# A nanobody against a Hyphomonadaceae Ryr domain

The surface this nanobody covered was mostly helical, with loops along its edges, and mixed exposed tryptophans and methionines with charged side chains. It belonged to a ryanodine receptor Ryr domain-containing protein from Hyphomonadaceae, possibly just one domain of it. All structures and effects on binding were computed, and none was measured.

Target: MDDAKLTAIARTVHEAMRGWVKAHDGTATPAWANAPKWMKDSSRESVLFAINNPDAPHSAQHDQWMEQKKRDGWTFGKTKDADKKTHPMLIPYDELPEFEQRKDAIVKALALSLSKPL

Starting nanobody: QVQLQESGGGLVQAGDSLRLSCAASGRIFSTHLMGWFRQAPGKEREFVAASRDSTEYADSVKGRFTISRNNAKNTVYLQMNSLKPEDTAVYYCVAVKISPRLPFFFLYRDMYWGQGTQVTVSS

The predicted pose of the binder on its target:
């Protein structure tokens, strides 16, 4: 898949996620055109992960994130607090609110569908 | 709990300079990319500047704005020169944990936002 197609898919994923989060709790995040390279790169990496791991469970990205946090000394806590190293999403994927679980499903669905030839 | 605190906003004239400050906790400051975003009335939030190992700027502010750090004070600064009415916005400090080995790592989970400070540039 060429770089321009990957970027177009990543832009779509970024905008879908931005809309999803804003609709849920009103959180404003930057539109793709107004986002820095490191934020755009994160969306591109998410698309590549989904494309390269089509058989991975929906929990795969959450599980990897949790493993990294746990290695860095983070534990569950009701508030996100970098000084105490607590995060409310350090729970099993199946215990995440559906809103959070659907983020991973949306990314995978868009990435796999759009990466296929027409 | 506030982990990022912006200050230094205000009302200025076009052509003036202004310096914003963002005090962070030591753990955030030492382990996160520090940066600035802004949101003008009726517009989408947009990237302004970031500092980690190197600096990145939005094209609209290159040459006019400078991001810098005081590591002893866990503080990042945004020096804004040659201000224009188009720079009028709420400016938000942001901290981001970037993990290059995770495909969906830092986005909405590992971002911290300040409360914002208003900058108004009159003509």
């Amino acid at each position: 898949m060429d770089d321009a197609k990957l970027t177009a898919i990543a832009r779509t994923v970024h905008e879908a996620m931005r809309g999803w989060v804003k609709a849920h709790d009103g959180t404003a995040t930057p539109a793709w055109a107004n986002a820095p390279k490191w934020m755009k790169d994160s969306s591109r990496e998410s698309v590549l992960f989904a494309i390269n791991n089509p058989d991975a469970p929906h929990s795969a990205q959450h599980d990897q994130w949790m493993e990294q946090k746990k290695r860095d000394g983070w534990t569950f806590g009701k508030t996100k607090d970098a000084d105490k190293k607590t995060h409310p999403m350090l729970i099993p994927y199946d215990e995440l609110p559906e809103f959070e679980q659907r983020k991973d499903a949306i990314v995978k669905a868009l990435a796999l569908s759009l990466s296929k030839p027409l | 709990q506030v982990q990022l605190q912006e200050s230094g906003g205000g009302l200025v004239q076009a052509g003036d300079s202004l310096r914003l400050s963002c005090a962070a906790s030591g753990r955030i400051f030492s382990t996160h990319l520090m940066g600035w975003f802004r949101q003008a009335p009726g517009k989408e939030r947009e990237f302004v500047a970031a500092s980690r190992d190197s600096t990145e700027y939005a094209d609209s502010v290159k040459g006019r704005f400078t991001i810098s750090r005081n590591n002893a004070k866990n503080t990042v600064y945004l020096q804004m020169n040659s201000l224009k009415p188009e720079d009028t916005a709420v400016y938000y400090c942001v901290a981001v944990k970037i993990s290059p080995r995770l495909p969906f790592f830092f986005l909405y989970r590992d971002m911290y936002w300040g409360q914002g400070t208003q900058v108004t540039v009159s003509s």

Numbering runs sequentially along each chain, without an antibody scheme. At the start, the nanobody's CDR3 reached from target W38 and M39 across to W65 and K80. CDR1 met the target loop at A82–K85, and the framework lay against the stretch around target P36. Every substitution was in the nanobody, and each mutant was made from, and compared with, the current lead.

## I98V and D110N

The I98V/D110N mutant ranked worse than the starting design. In CDR3, the shorter V98 still touched target W38, while N110 kept the hydrogen bond to target W65 but could not form the salt bridge to K69. Nanobody S99 also lost its hydrogen bond to target Q68. These contacts did not establish which substitution was responsible.

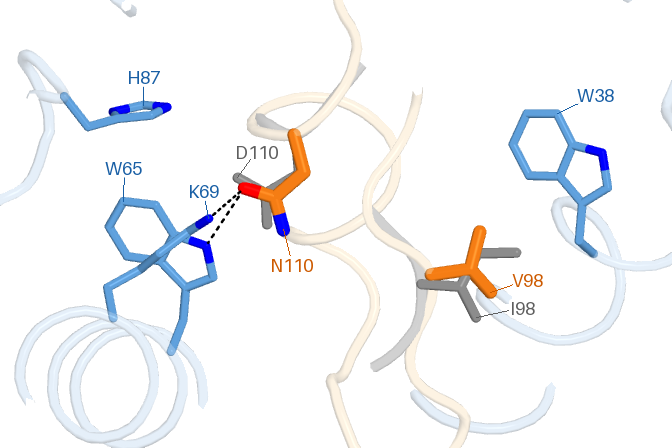
D110N and I98V near target W38, W65, K69 and H87, with old side chains gray, new ones orange and target residues blue. Each close-up shows one of several predicted models, with close polar atoms joined by dashes; the discussion ignores those that don't recur across predictions.

## R27S and Y112F

With R27S and Y112F, computed binding held level. Serine in CDR1 gave up arginine's contact with the like-charged target K85 but still hydrogen-bonded to A82 and D83. In CDR3, F112 stayed against target K80 and A82 and added W74, suggesting that the tyrosine hydroxyl was dispensable. The starting design remained the current lead.

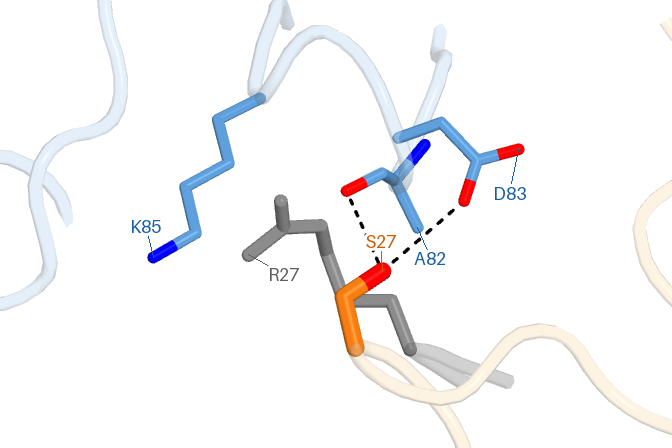
R27S beside target A82, D83 and K85.

## A50V, I98P and R109H

Combining A50V, I98P and R109H sent computed binding sharply down. CDR2 position 50 only grazed target W38 before and after, but P98 lost its contact with that ring. H109 found hydrogen bonds to target E100 and K103 while losing arginine's contacts with H62 and W65. Weaker cover of both tryptophans was a plausible cause, as was a proline distorting CDR3.

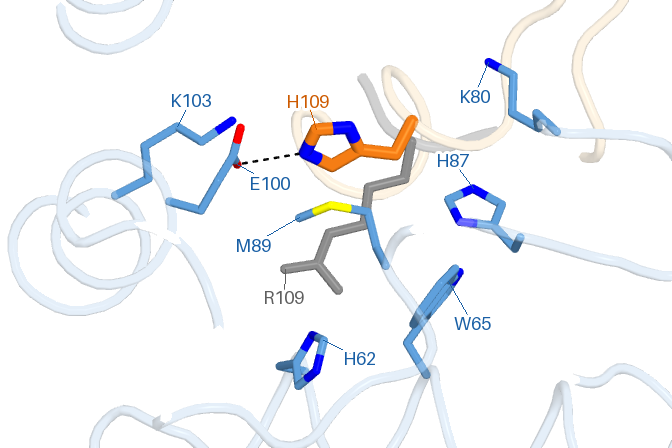
R109H among target H62, W65, K80, H87, M89, E100 and K103.

## E56Y, V96L and P103A

The mutant carrying E56Y, V96L and P103A ranked far worse. In CDR2, E56 had rested against target P36 and hydrogen-bonded to the K37 backbone, and tyrosine did neither. A103 kept target S46 but lost Q61. L96 still met target W38, although framework F37 no longer did. The damage was too scattered to assign to one substitution.

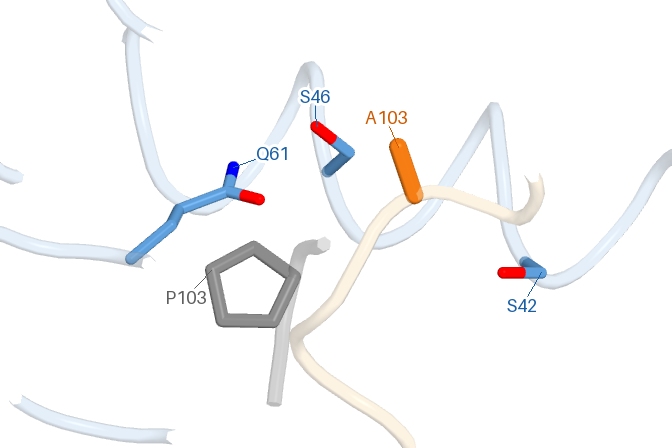
P103A near target S42, S46 and Q61, with the old binder overlaid on the new pose.

## P103F, F104P and R109F

Together, P103F, F104P and R109F were predicted to bind far worse. F103 lay against target E45 and S46, and P104 touched S43, where the old phenylalanine had brushed M17 and S46. F109 lost arginine's hydrogen bonds and its packing against target W65 and M89, merely skimming K80. Moving a proline along CDR3 may have reshaped the loop, so the result was no verdict on either new phenylalanine.

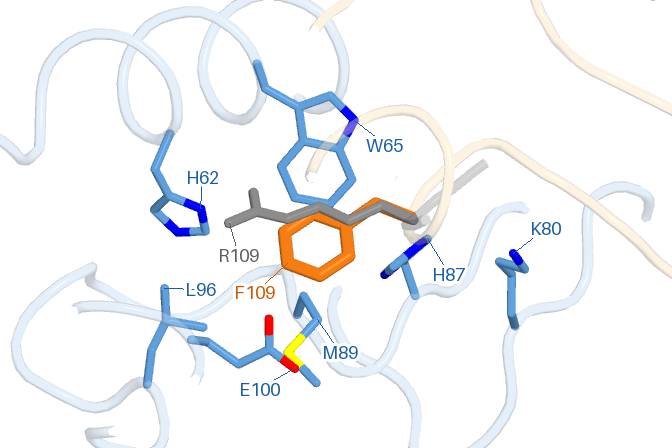
R109F with target H62, W65, K80, H87, M89, L96 and E100.

## S99N and L102I

S99N with L102I left the ranking essentially unchanged. Asparagine preserved serine's hydrogen bond to target Q68, and isoleucine stayed against W65 while trading Q64 for Q68. Similar chemistry made similar contacts along this helix, and neither substitution was kept.

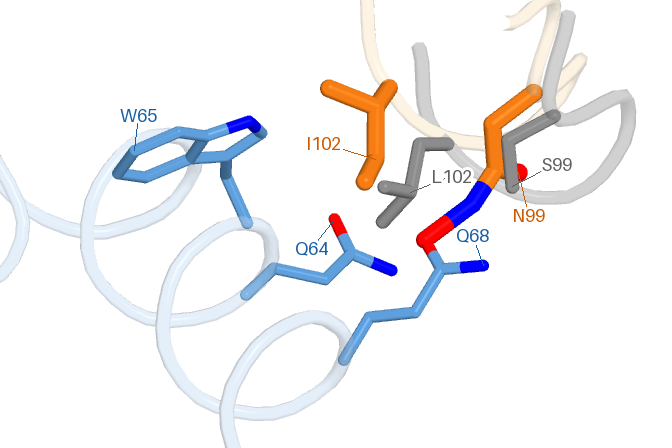
L102I and S99N beside target Q64, W65 and Q68.

## I28L and D110G

The I28L/D110G mutant was predicted to bind about as well as the current lead. L28 simply took over isoleucine's contact with target A82. Glycine lost both the hydrogen bond to target W65 and the salt bridge to K69, while nanobody Q3 and Y108 gained hydrogen bonds to target K80. Those may have compensated, but the salt bridge did not appear essential, which made it a doubtful explanation for the I98V/D110N result.

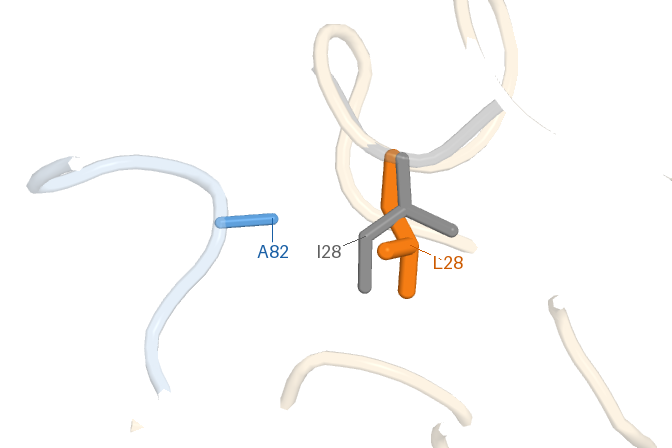
I28L next to target A82.

## L33Y and F104L

Computed binding hardly moved with L33Y and F104L. Tyrosine in CDR1 lost leucine's contact with target W38. L104, however, engaged more closely than phenylalanine had, meeting target M17 and S43 and hydrogen-bonding through its backbone to S42 and S46. A loss and a gain may have cancelled, and the starting design stayed in place.

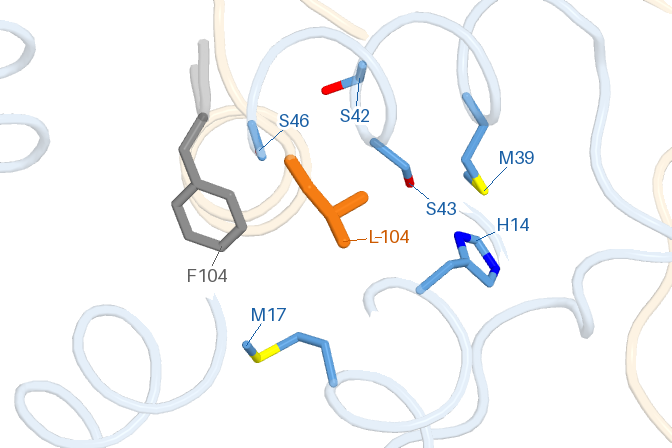
F104L among target H14, M17, M39, S42, S43 and S46, with the old binder overlaid on the new pose.

## F106K and R109Y

F106K with R109Y ranked better and became the current lead. F106 had made no lasting contact, whereas lysine formed a salt bridge with target D104 and a hydrogen bond to H62, previously arginine's partner. Y109 retained the backbone hydrogen bonds to target K80 and H87, set its ring against W65, H87 and M89, and hydrogen-bonded to E100. The pair seemed to divide the work, with lysine serving an acidic spot and tyrosine an aromatic one, though neither was tested alone.

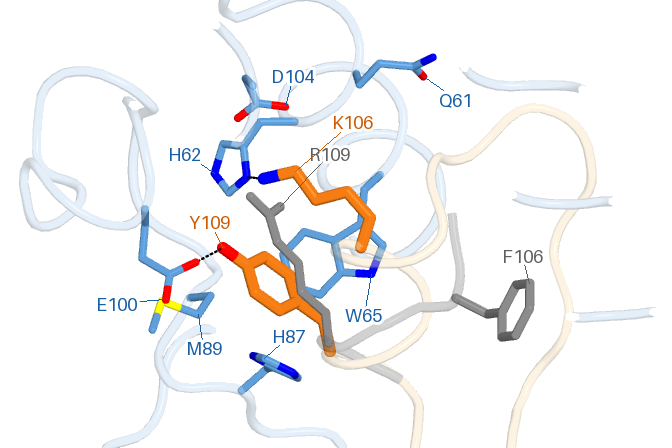
R109Y and F106K among target Q61, H62, W65, H87, M89, E100 and D104.

## I98L, P103F and F105L

Computed binding went up with I98L, P103F and F105L, and all three were carried forward. L98 kept target W38, and L105 kept phenylalanine's partners, target M17, K103, D104 and V107. The clearest difference was at nanobody position 103, where the ring left target S46 and spread across E45, F49, Q61 and Q64.

Nearby, nanobody R101 gained a salt bridge to target E45 and F104 settled against S42, although L102 lost contacts. Better seating of the loop was a plausible explanation. P103F had also been in a much poorer mutant, so its effect probably depended on its neighbors.

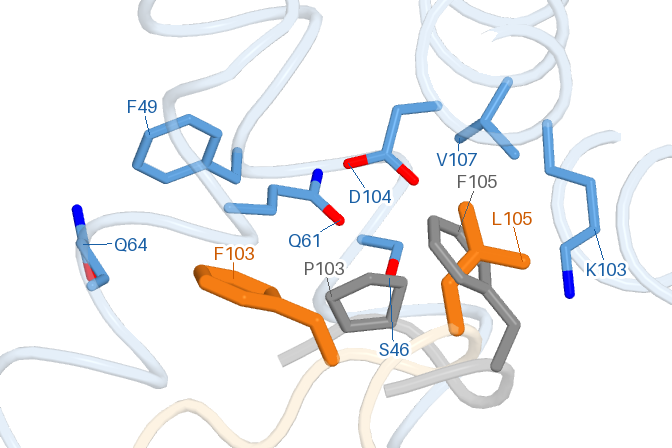
F105L and P103F with target S46, F49, Q61, Q64, K103, D104 and V107.

## L33F and L107F

Introducing L33F and L107F brought computed binding down. Both rings still met target W38, and F107, in CDR3, kept M39 and added S42. Yet nanobody L98 lost target W38, E56 lost P36 and F104 lost its packing against S42. Despite new framework contacts, the extra bulk may have crowded the residues around the tryptophan.

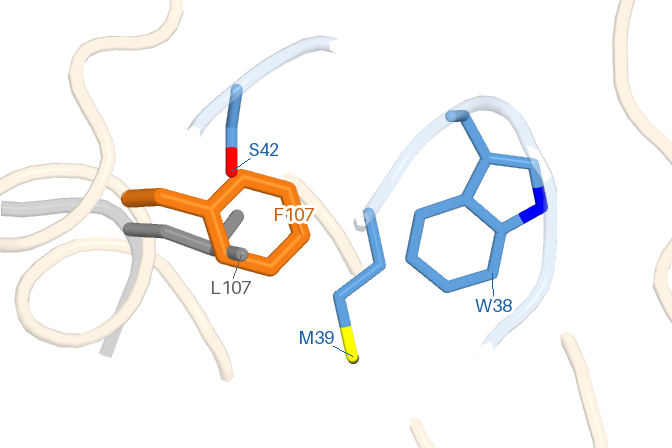
L107F beside target W38, M39 and S42.

## V96S and Y109V

The V96S/Y109V mutant was predicted to bind worse. Serine still touched target W38 but offered it less nonpolar surface. V109 kept the backbone hydrogen bonds and the contacts with target W65 and M89, but lost the packing against H87 and the hydrogen bond to E100. The salt bridge from nanobody K106 to target D104 also disappeared. Valine may have been too small to fill the site, though serine could have shared the blame.

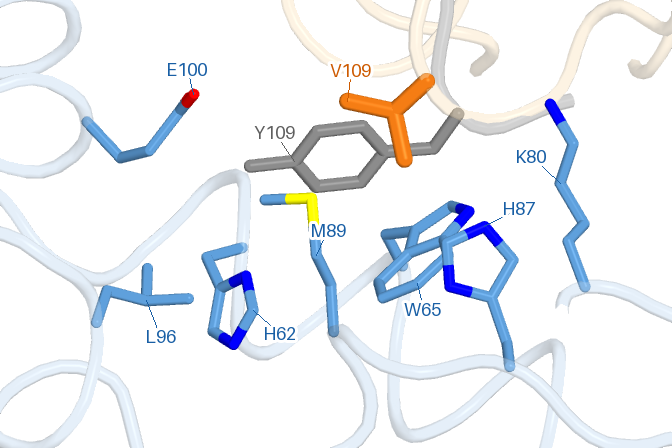
Y109V among target H62, W65, K80, H87, M89, L96 and E100.

## F104L and Y109F

F104L with Y109F ranked level with the current lead and was not kept. L104 reproduced most of phenylalanine's contacts, including the backbone hydrogen bonds to target S42 and S46. F109 lost the hydrogen bond to target E100 but stayed against W65, H87 and M89. The ring therefore seemed to matter more than the hydroxyl, and the earlier R109F result probably reflected a different loop context.

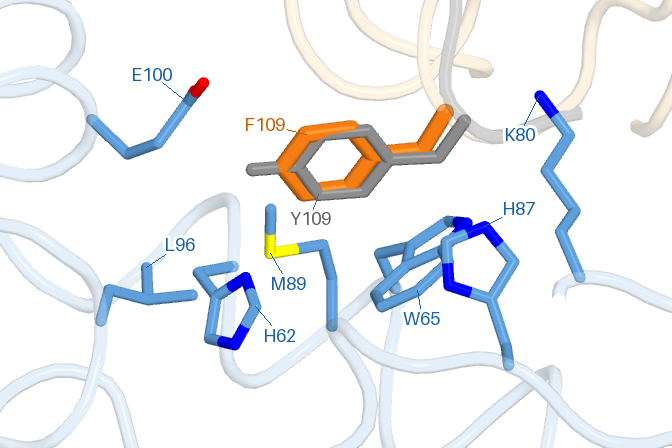
Y109F among target H62, W65, K80, H87, M89, L96 and E100.

## V96L, F103N and Y112R

With V96L, F103N and Y112R, the design ranked worse. L96 still touched target W38. N103 hydrogen-bonded to the target Q61 backbone and met W65, but abandoned E45 and F49. R112 gained a salt bridge to target D83 and left K80, while nanobody Q3, S25 and R27 each lost a contact with that loop. The new polar bonds apparently did not repay those losses.

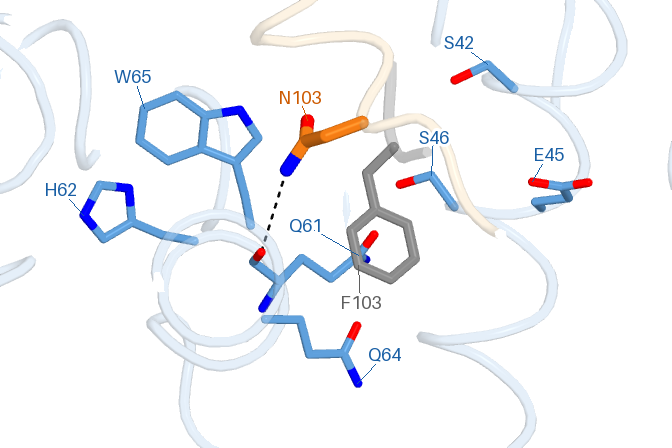
F103N with target S42, E45, S46, Q61, H62, Q64 and W65.

## L98I, F103T and L107Y

Computed binding fell with L98I, F103T and L107Y. I98 maintained the contact with target W38, and Y107, like F107 before it, added S42 to W38 and M39. The short T103 only brushed target S42 and Q61, and nanobody R101 lost its salt bridge to target E45. Too little reach at position 103, too much bulk at 107, or both could have been responsible.

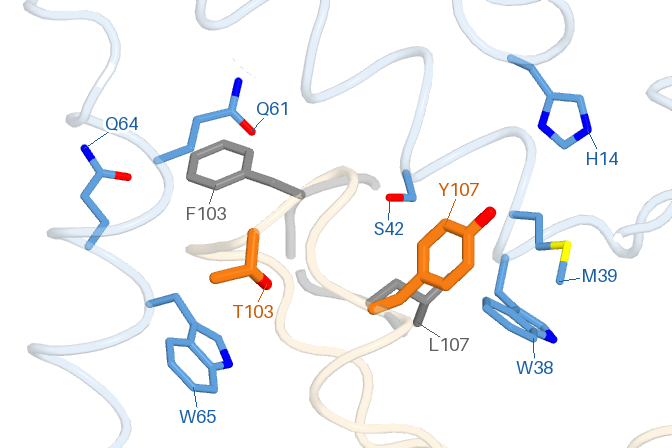
F103T and L107Y with target H14, W38, M39, S42, Q61, Q64 and W65.

## F103Q and Y108L

The F103Q/Y108L mutant was predicted to bind better and became the current lead. Glutamine kept target E45, F49 and Q61 and exchanged Q64 for S46. Longer than asparagine or threonine, it could span this largely polar patch without a ring. L108 lost tyrosine's contact with target T29 and the backbone hydrogen bond to K80, but nanobody F104 now reached target T29 and M39, and K106 reached Q61. The smaller residue may have let the loop settle, although the two effects could not be separated.

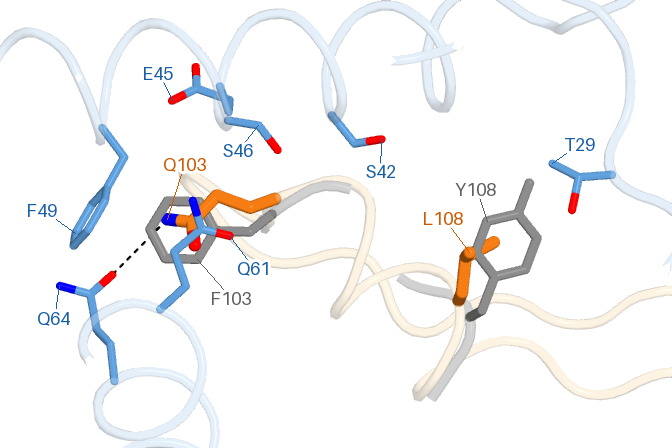
F103Q and Y108L with target T29, S42, E45, S46, F49, Q61 and Q64.

## What this target wants from a binder

The best design ranked far better than the start and had a confidently predicted interface. It carried I98L, P103Q, F105L, F106K, Y108L and R109Y, all in CDR3.

Final nanobody: QVQLQESGGGLVQAGDSLRLSCAASGRIFSTHLMGWFRQAPGKEREFVAASRDSTEYADSVKGRFTISRNNAKNTVYLQMNSLKPEDTAVYYCVAVKLSPRLQFLKLLYDMYWGQGTQVTVSS

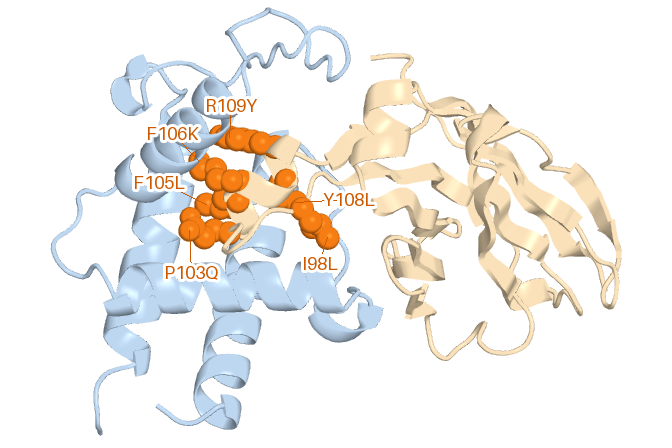
The whole final complex, with the target pale blue, the nanobody pale orange and side chains that differ from the start as orange spheres.

The predictions favored moderate-sized aliphatic residues around target W38, supplied by nanobody L33, V96, L98 and L107. Along the rest of CDR3, they favored a side chain at 103 long enough to reach target E45, F49 and Q61, hydrophobic residues at 104 and 105 against target M17, lysine at 106 facing target H62 and D104, and tyrosine or phenylalanine at 109 against target W65, H87 and M89. Leucine served at 108, and backbone hydrogen bonds from 104 and 109 held the loop to the target. Outside CDR3, the best design kept E56 against target P36 and K37, and its framework and CDR1 contacts with the A82–D83 loop.

The predictions argued against new prolines at nanobody positions 98 and 104, short side chains in place of the long ones at 103 and 109, and aromatic bulk at 107. Because substitutions always came in groups, these preferences remained inferences, best supported at positions 103 and 109, where several side chains were compared.